Substitutions in a minibinder against a YcxB-like protein

The target is a YcxB-like protein domain-containing protein from Amedibacterium intestinale.

Target sequence: MKEESLEFESKLDKNDCKLLFKEYSYLRYLEYLINFLIVYYGIKLGYYFINKMAINNMDILYFVSYIFIRLIFYKMFQLKKRFKVVGTKIYLNNKLRNYSKVIISKDFLFIIIGRRRGVVKIPNGKKNEIIDFFDLNKVVYEVVDKPFKIERKI

Starting binder sequence: SLIDKIAGAALTAFIPALTAAIIQKKKDDEEDGGEHYETEEEAALSPEQKAYNEFLETPEENILEIAKKMLNAVEDVIIAAQ

Backbone model:
């Protein structure tokens, strides 16, 4: 009974990424920033092009860079991951992780690995099964509705 | 302009944060004696391909730190403009 395993695959599409950004404030505000900068420099470059004005190379650099950064962030979350738990051991893509706890939100598991966070999509209808399994096998977890707020320096 | 300063600060923070995250991931993996299941396809890969694939498999483990560094750099610019 305690030796049972829980295993599934996680792959986030673009809508899943937007849900993730709502649950994780640092990612949400970063997405707002990146999207704003892309739109701002896109409009600025378009205005300069239409009015035949000289285009600043730094504006092109920012526009292209933030499109690229946005693609990297979404691509990184859209990679397929295999999630497996055996007793208290958690494996991501067949590699054992030395995690401290799991945070269970509405749609995601966050595997806390030191300073890093593994993100796993909860399959539809499996949240209670995962919680029951964690309870049975004494996996350290907590359930959170709004998992993360931005820390402010001031 | 303030927007240009924000864009520059966030971009300047992104590249070293991404690089540091890759380096720290390699160090953590080298010190970690944990189990690893390797498929036949993975066994045929070169060490460089394995490192690249491993980074792609766990970028979300580092993205939150990268996001924090970028937003802190932006906050510093905003505070300085006040």
């Amino acid at each position: 009974m305690k030796e049972e395993s829980l295993e599934f695959e996680s792959k986030l599409d673009k809508n899943d990424c937007k849900l993730l950004f709502k649950e994780y404030s640092y990612l949400r505000y970063l997405e707002y920033l990146i999207n704003f900068l892309i739109v701002y420099y896109g409009i600025k470059l378009g205005y300069y092009f239409i009015n035949k004005m000289a285009i600043n190379n730094m504006d092109i650099l920012y526009f292209v860079s933030y499109i690229f950064i946005r693609l990297i962030f979404y691509k990184m979350f859209q990679l397929k991951k295999r999630f497996k738990v055996v007793g208290t051991k958690i494996y991501l893509n067949n590699k054992l992780r030395n995690y401290s706890k799991v945070i269970i939100s509405k749609d995601f598991l966050f595997i806390i690995i030191g300073r890093r966070r593994g993100v796993v999509k909860i399959p539809n209808g499996k949240k209670n099964e995962i919680i029951d399994f964690f309870d049975l096998n004494k996996v350290v977890y907590e359930v959170v509705d709004k998992p993360f707020k931005i820390e402010r320096k001031i | 302009s303030l927007i240009d300063k924000i864009a520059g600060a966030a971009l300047t923070a992104f590249i070293p944060a991404l690089t540091a995250a890759i380096i720290q991931k390699k160090k953590d993996d080298e010190e970690d004696g944990g189990e690893h299941y390797e498929t036949e396809e993975e066994a045929a890969l070169s060490p460089e391909q394995k490192a690249y694939n491993e980074f792609l498999e766990t970028p979300e483990e580092n993205i939150l730190e990268i996001a924090k560094k970028m937003l802190n750099a932006v906050e510093d610019v905003i505070i300085a403009a006040q």

Every structure and binding outcome described here comes from computational prediction rather than measurement.

The first variant combines Ala10Leu with Ile63Phe and is predicted to bind worse than the starting design, which remains the template. Leu10, in the binder's first helix, reaches target Leu30, Leu33 and Tyr66, while Phe63, in the third helix, adds target Phe73 to its existing partners Met76 and Phe77. The extra packing does not explain the decline, and neither substitution can be singled out.

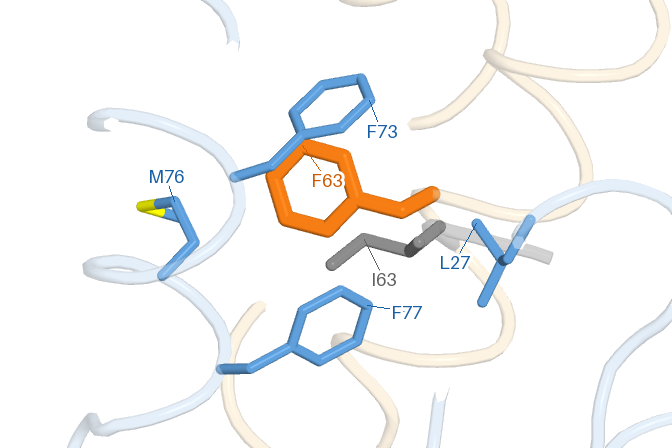
Ile63Phe beside target Phe73, Met76 and Phe77, with the old side chain gray, the new one orange and target residues blue. The close-ups each come from a single predicted structure, whose polar contacts are dashed; the text goes by what most predictions agree on, which may be fewer bonds.

Glu54Gly with Lys68Phe is predicted to be neutral, so the template stays. Binder position 54 has no stable target contact either way, and Phe68 lies against target Tyr26 just as the lysine does.

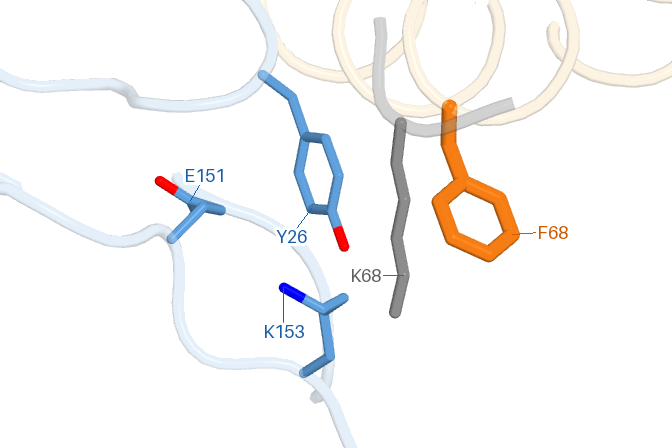
Lys68Phe with target Tyr26, Glu151 and Lys153.

Glu35Gln, in the binder loop after the first helix, is predicted to leave binding essentially unchanged and is not kept. The glutamate hydrogen-bonds to target Tyr91 and pairs its backbone with target Leu96, whereas glutamine only grazes Leu96 and Asn98. Those bonds appear dispensable.

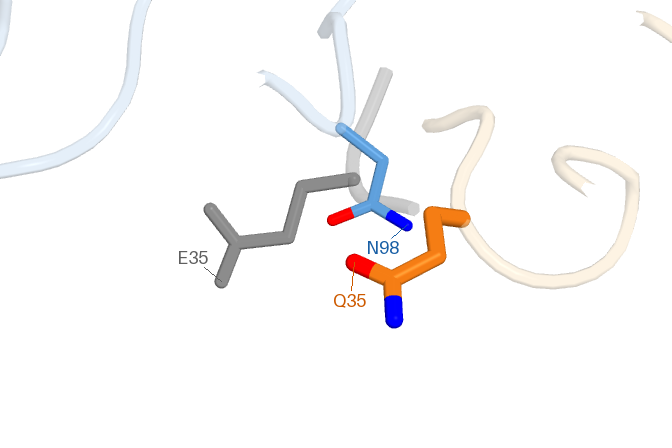
Glu35Gln near target Asn98, with the old binder overlaid on the new pose.

Glu60Tyr, in the third helix, is predicted to strengthen binding. The glutamate forms a salt bridge with target Lys81 but also sits against nonpolar Phe77 and Val119. Tyrosine packs against all of these, adds target Met76 and hydrogen-bonds to the Val119 backbone. This largely greasy patch probably suits a ring better than a carboxylate. The variant becomes the template.

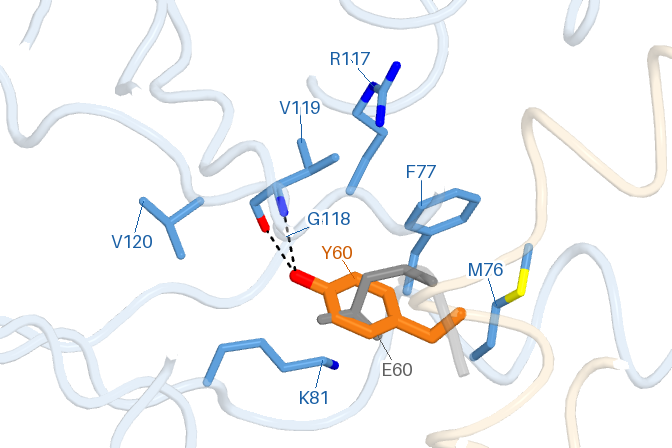
Glu60Tyr among target Met76, Phe77, Lys81 and Val119.

Tyr37Thr together with Leu71Arg is predicted to be strongly deleterious and is dropped. In the template, the binder's loop residue Tyr37 rests on target Lys84, Tyr91 and Asn94, and its third-helix Leu71 on target Tyr26, Tyr29 and Leu30. The variant cannot be placed reliably on the target. Losing the ring or putting a charge on a hydrophobic surface could each be responsible.

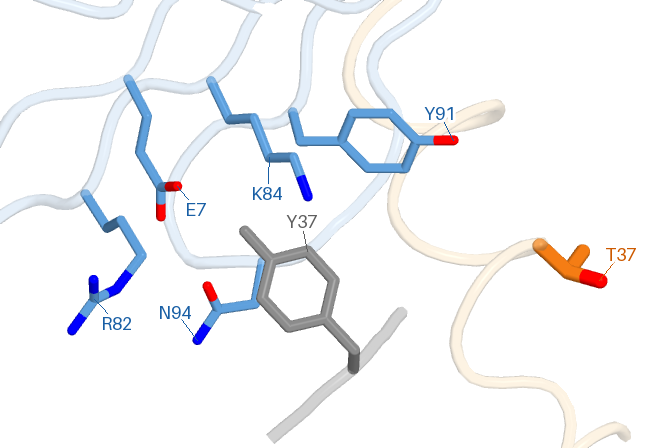
Tyr37Thr near target Lys84, Tyr91 and Asn94, with the variant overlaid on the template's pose.

With Ala7Val and Tyr37Trp, the binder is predicted to bind much worse, and the template stands. Val7, in the first helix, keeps the alanine's contacts with target Leu37, Tyr41 and Tyr62 and also presses on Tyr66. Trp37 still touches target Asn94 but loses the hydrogen bonds to it and the packing on Lys84 and Tyr91. Crowding at position 7, a poorer loop fit or both may be at work.

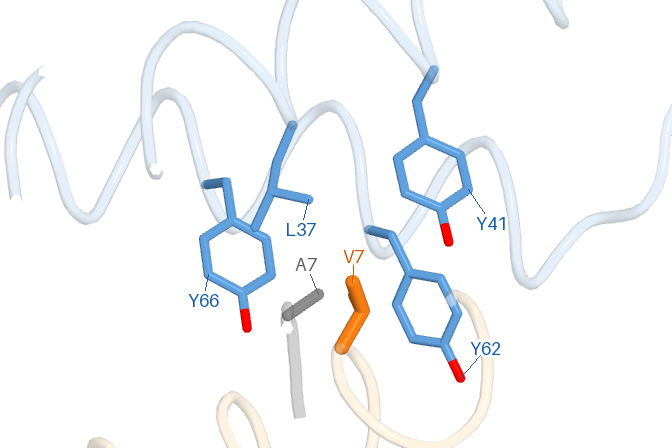
Ala7Val among target Leu37, Tyr41, Tyr62 and Tyr66.

Leu11Thr with Glu57Asp is predicted to weaken binding greatly and is set aside. The binder shifts on the target: in the first helix, Thr11 leaves the leucine's partner Ser65 and hydrogen-bonds to target Tyr41, while binder Ala7 loses target Leu37. In the third helix, Asp57 keeps a salt bridge to target Arg97 and adds one to Lys95. The new polar contacts seemingly fail to make up for the displaced first helix.

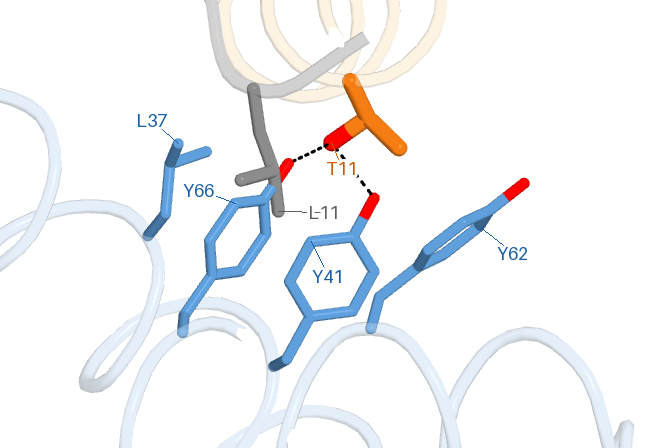
Leu11Thr with target Tyr41, Tyr62 and Tyr66, the old binder overlaid on the new pose.

Glu75Gln is predicted to be neutral and is not adopted. This third-helix glutamate only brushes the target's tail, Arg152 to Ile154, and glutamine makes no lasting contact, so the charge seems to contribute little.

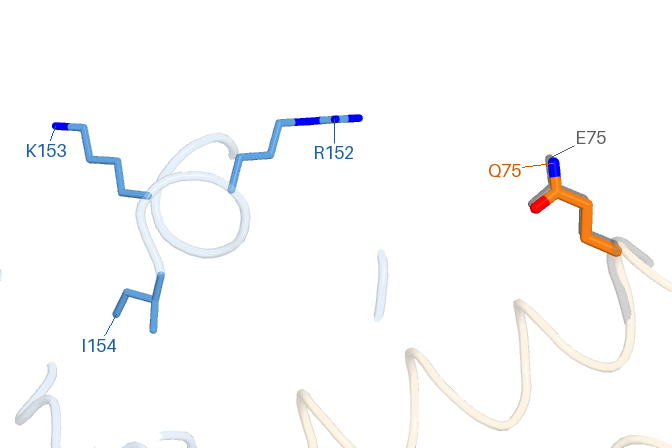
Glu75Gln near target Arg152, Lys153 and Ile154.

Tyr37Phe is predicted to weaken binding, leaving the template in place. Phenylalanine preserves the packing on target Tyr91 and Asn94 and the backbone pairing with Asn94, but loses the additional hydrogen bond to Asn94 and the contact with Lys84. Since only the hydroxyl is removed, that group probably helps seat the loop on this polar surface.

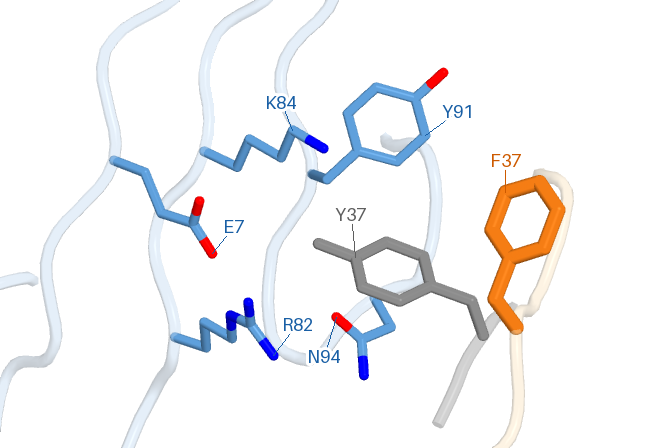
Tyr37Phe with target Lys84, Tyr91 and Asn94.

Ala7Pro is predicted to be deleterious and is discarded. Like valine, proline adds packing on target Tyr66, but binder Asp4 loses its hydrogen bond to target Tyr41. The site may be too tight for the ring, and proline, lacking an amide hydrogen, may also distort the helix.

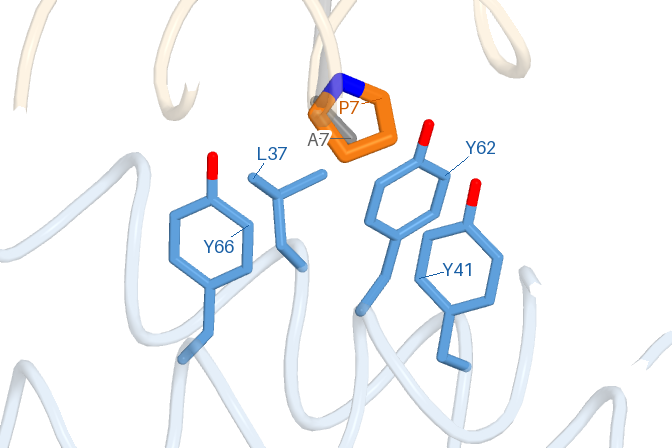
Ala7Pro among target Leu37, Tyr41, Tyr62 and Tyr66.

The variant carrying Leu11Glu and Glu35Asp is predicted to bind far worse and is not retained. No dependable complex emerges, so its contacts are unknown. Because the loop tolerates glutamine at position 35, the likelier cause is a charge replacing the leucine against target Tyr62 and Ser65, though the pairing leaves this open.

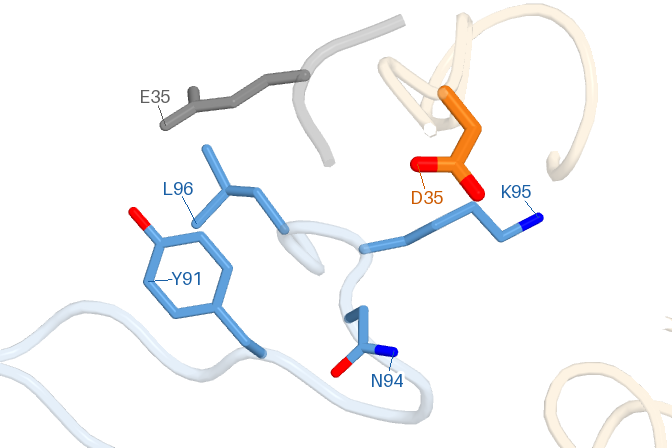
Glu35Asp near target Tyr91, Asn94, Lys95 and Leu96, with the variant overlaid on the template's pose.

Leu11Gly is predicted to weaken binding, so the template is unchanged. The backbone hydrogen bond to target Tyr66 survives, but the packing on Tyr62 and Ser65 disappears, and glycine is also a poor helix former. Together with the threonine and glutamate variants, this suggests a preference for a sizeable nonpolar side chain here.

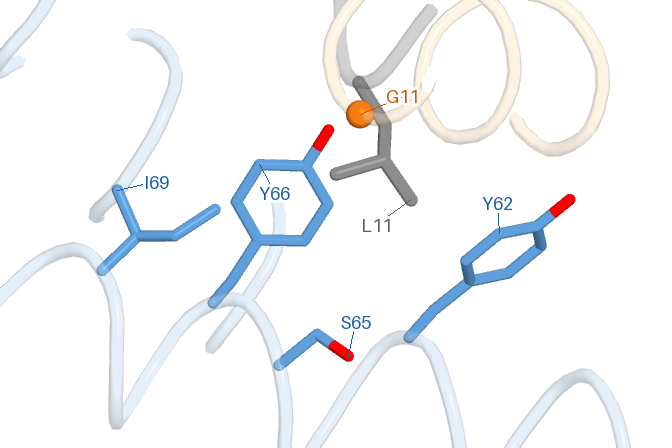
Leu11Gly with target Tyr62, Ser65, Tyr66 and Ile69.

Tyr60Leu with Glu75Arg is predicted to make little difference, and the template keeps its tyrosine. Leucine retains target Phe77 and Val119 and picks up Tyr24, while giving up Met76, Lys81 and the hydrogen bond to the Val119 backbone. Binder Arg75 finds no consistent partner. Position 60 therefore seems to depend more on nonpolar packing than on the tyrosine's ring or hydroxyl specifically.

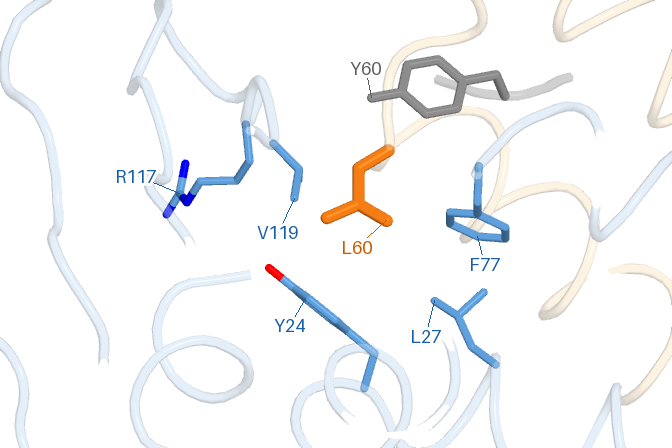
Tyr60Leu with target Tyr24, Phe77 and Val119, the old binder overlaid on the new pose.

Tyr52Glu with Pro59Val, both in the third helix, is predicted to be beneficial. Binder Tyr52 hardly reaches target Lys75 and Leu79, whereas glutamate forms a salt bridge with Lys75. Val59 packs on target Ile72 and Met76 as the proline does, while restoring a backbone amide hydrogen that may steady the helix. Either could account for the gain, and both enter the new template.

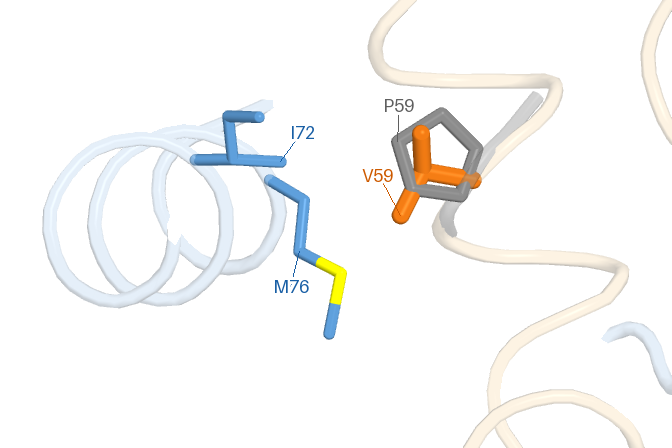
Pro59Val against target Ile72 and Met76.

Ala7Phe is predicted to be severely deleterious and is not carried forward. The model finds no convincing binding arrangement. The alanine is enclosed by target Leu37, Tyr41 and Tyr62, and every larger residue tried here accompanies a decline, which suggests there is little spare room.

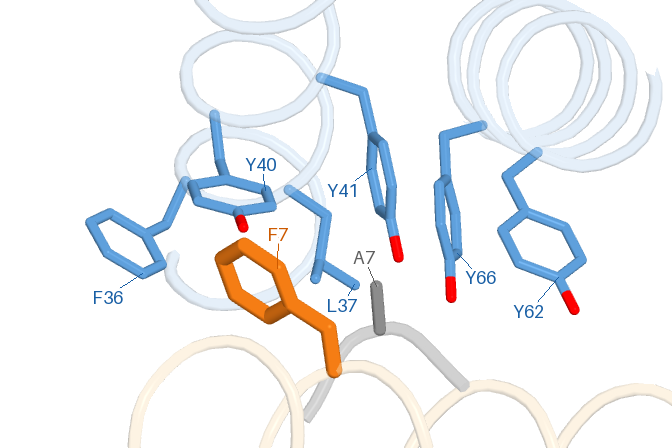
Ala7Phe among target Leu37, Tyr41, Tyr62 and Tyr66.

Leu64Phe, in the third helix, is predicted to be neutral, and leucine is retained. The ring keeps target Tyr24, Arg117 and Phe148, loses Tyr26 and reaches Leu27, Phe110 and Val119. This pocket apparently accepts extra bulk without rewarding it.

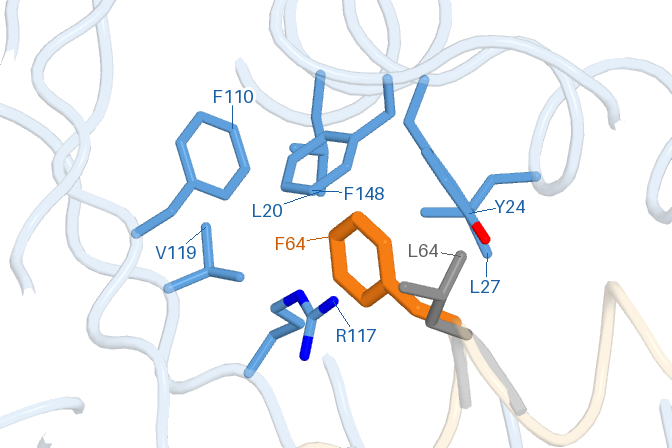
Leu64Phe among target Tyr24, Leu27, Phe110, Arg117, Val119 and Phe148.

Glu35Ser with Ile79Leu is predicted to bind about as well as the template, which is kept. Serine gives up the hydrogen bonds to target Tyr91 and Leu96 at no evident cost, echoing the glutamine variant. Binder Ile79 only skims target Ile154, and leucine has no steady contact.

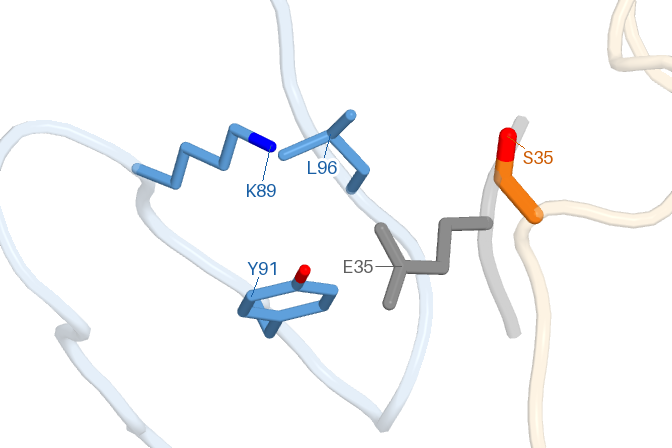
Glu35Ser near target Lys89, Tyr91 and Leu96.

The best design overall carries Tyr52Glu, Pro59Val and Glu60Tyr. It is predicted to bind far better than the starting design, with a confidently modelled interface.

Final binder sequence: SLIDKIAGAALTAFIPALTAAIIQKKKDDEEDGGEHYETEEEAALSPEQKAENEFLETVYENILEIAKKMLNAVEDVIIAAQ

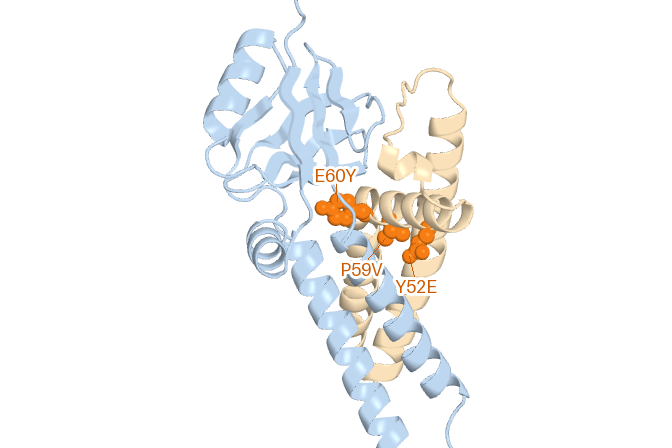
The final complex, with the target pale blue, the binder pale orange and the side chains that differ from the start as orange spheres.

For this target, the predictions favor a first helix with a small alanine at position 7, against target Leu37, Tyr41 and Tyr62, and a hydrophobic leucine at 11, against target Tyr62 and Ser65. In the loop they favor tyrosine at 37, hydroxyl included, beside target Tyr91 and Asn94. In the third helix they favor tyrosine, or apparently leucine, over glutamate at 60, facing target Phe77 and Val119, along with the combination of Glu52 opposite target Lys75 and Val59 against target Ile72 and Met76. Binder Ile63, Leu64 and Leu71 supply further nonpolar packing, and 64 also accepts phenylalanine.

Binder positions 35, 54, 68, 75 and 79 look tolerant, with no predicted gain from the changes tried. The predictions argue against bulk or proline at 7, glycine at 11 and replacing Tyr37. Less certainly, because these come only from paired substitutions, they disfavor polar residues at 11, a charge at 71 and enlarging positions 10 and 63 together.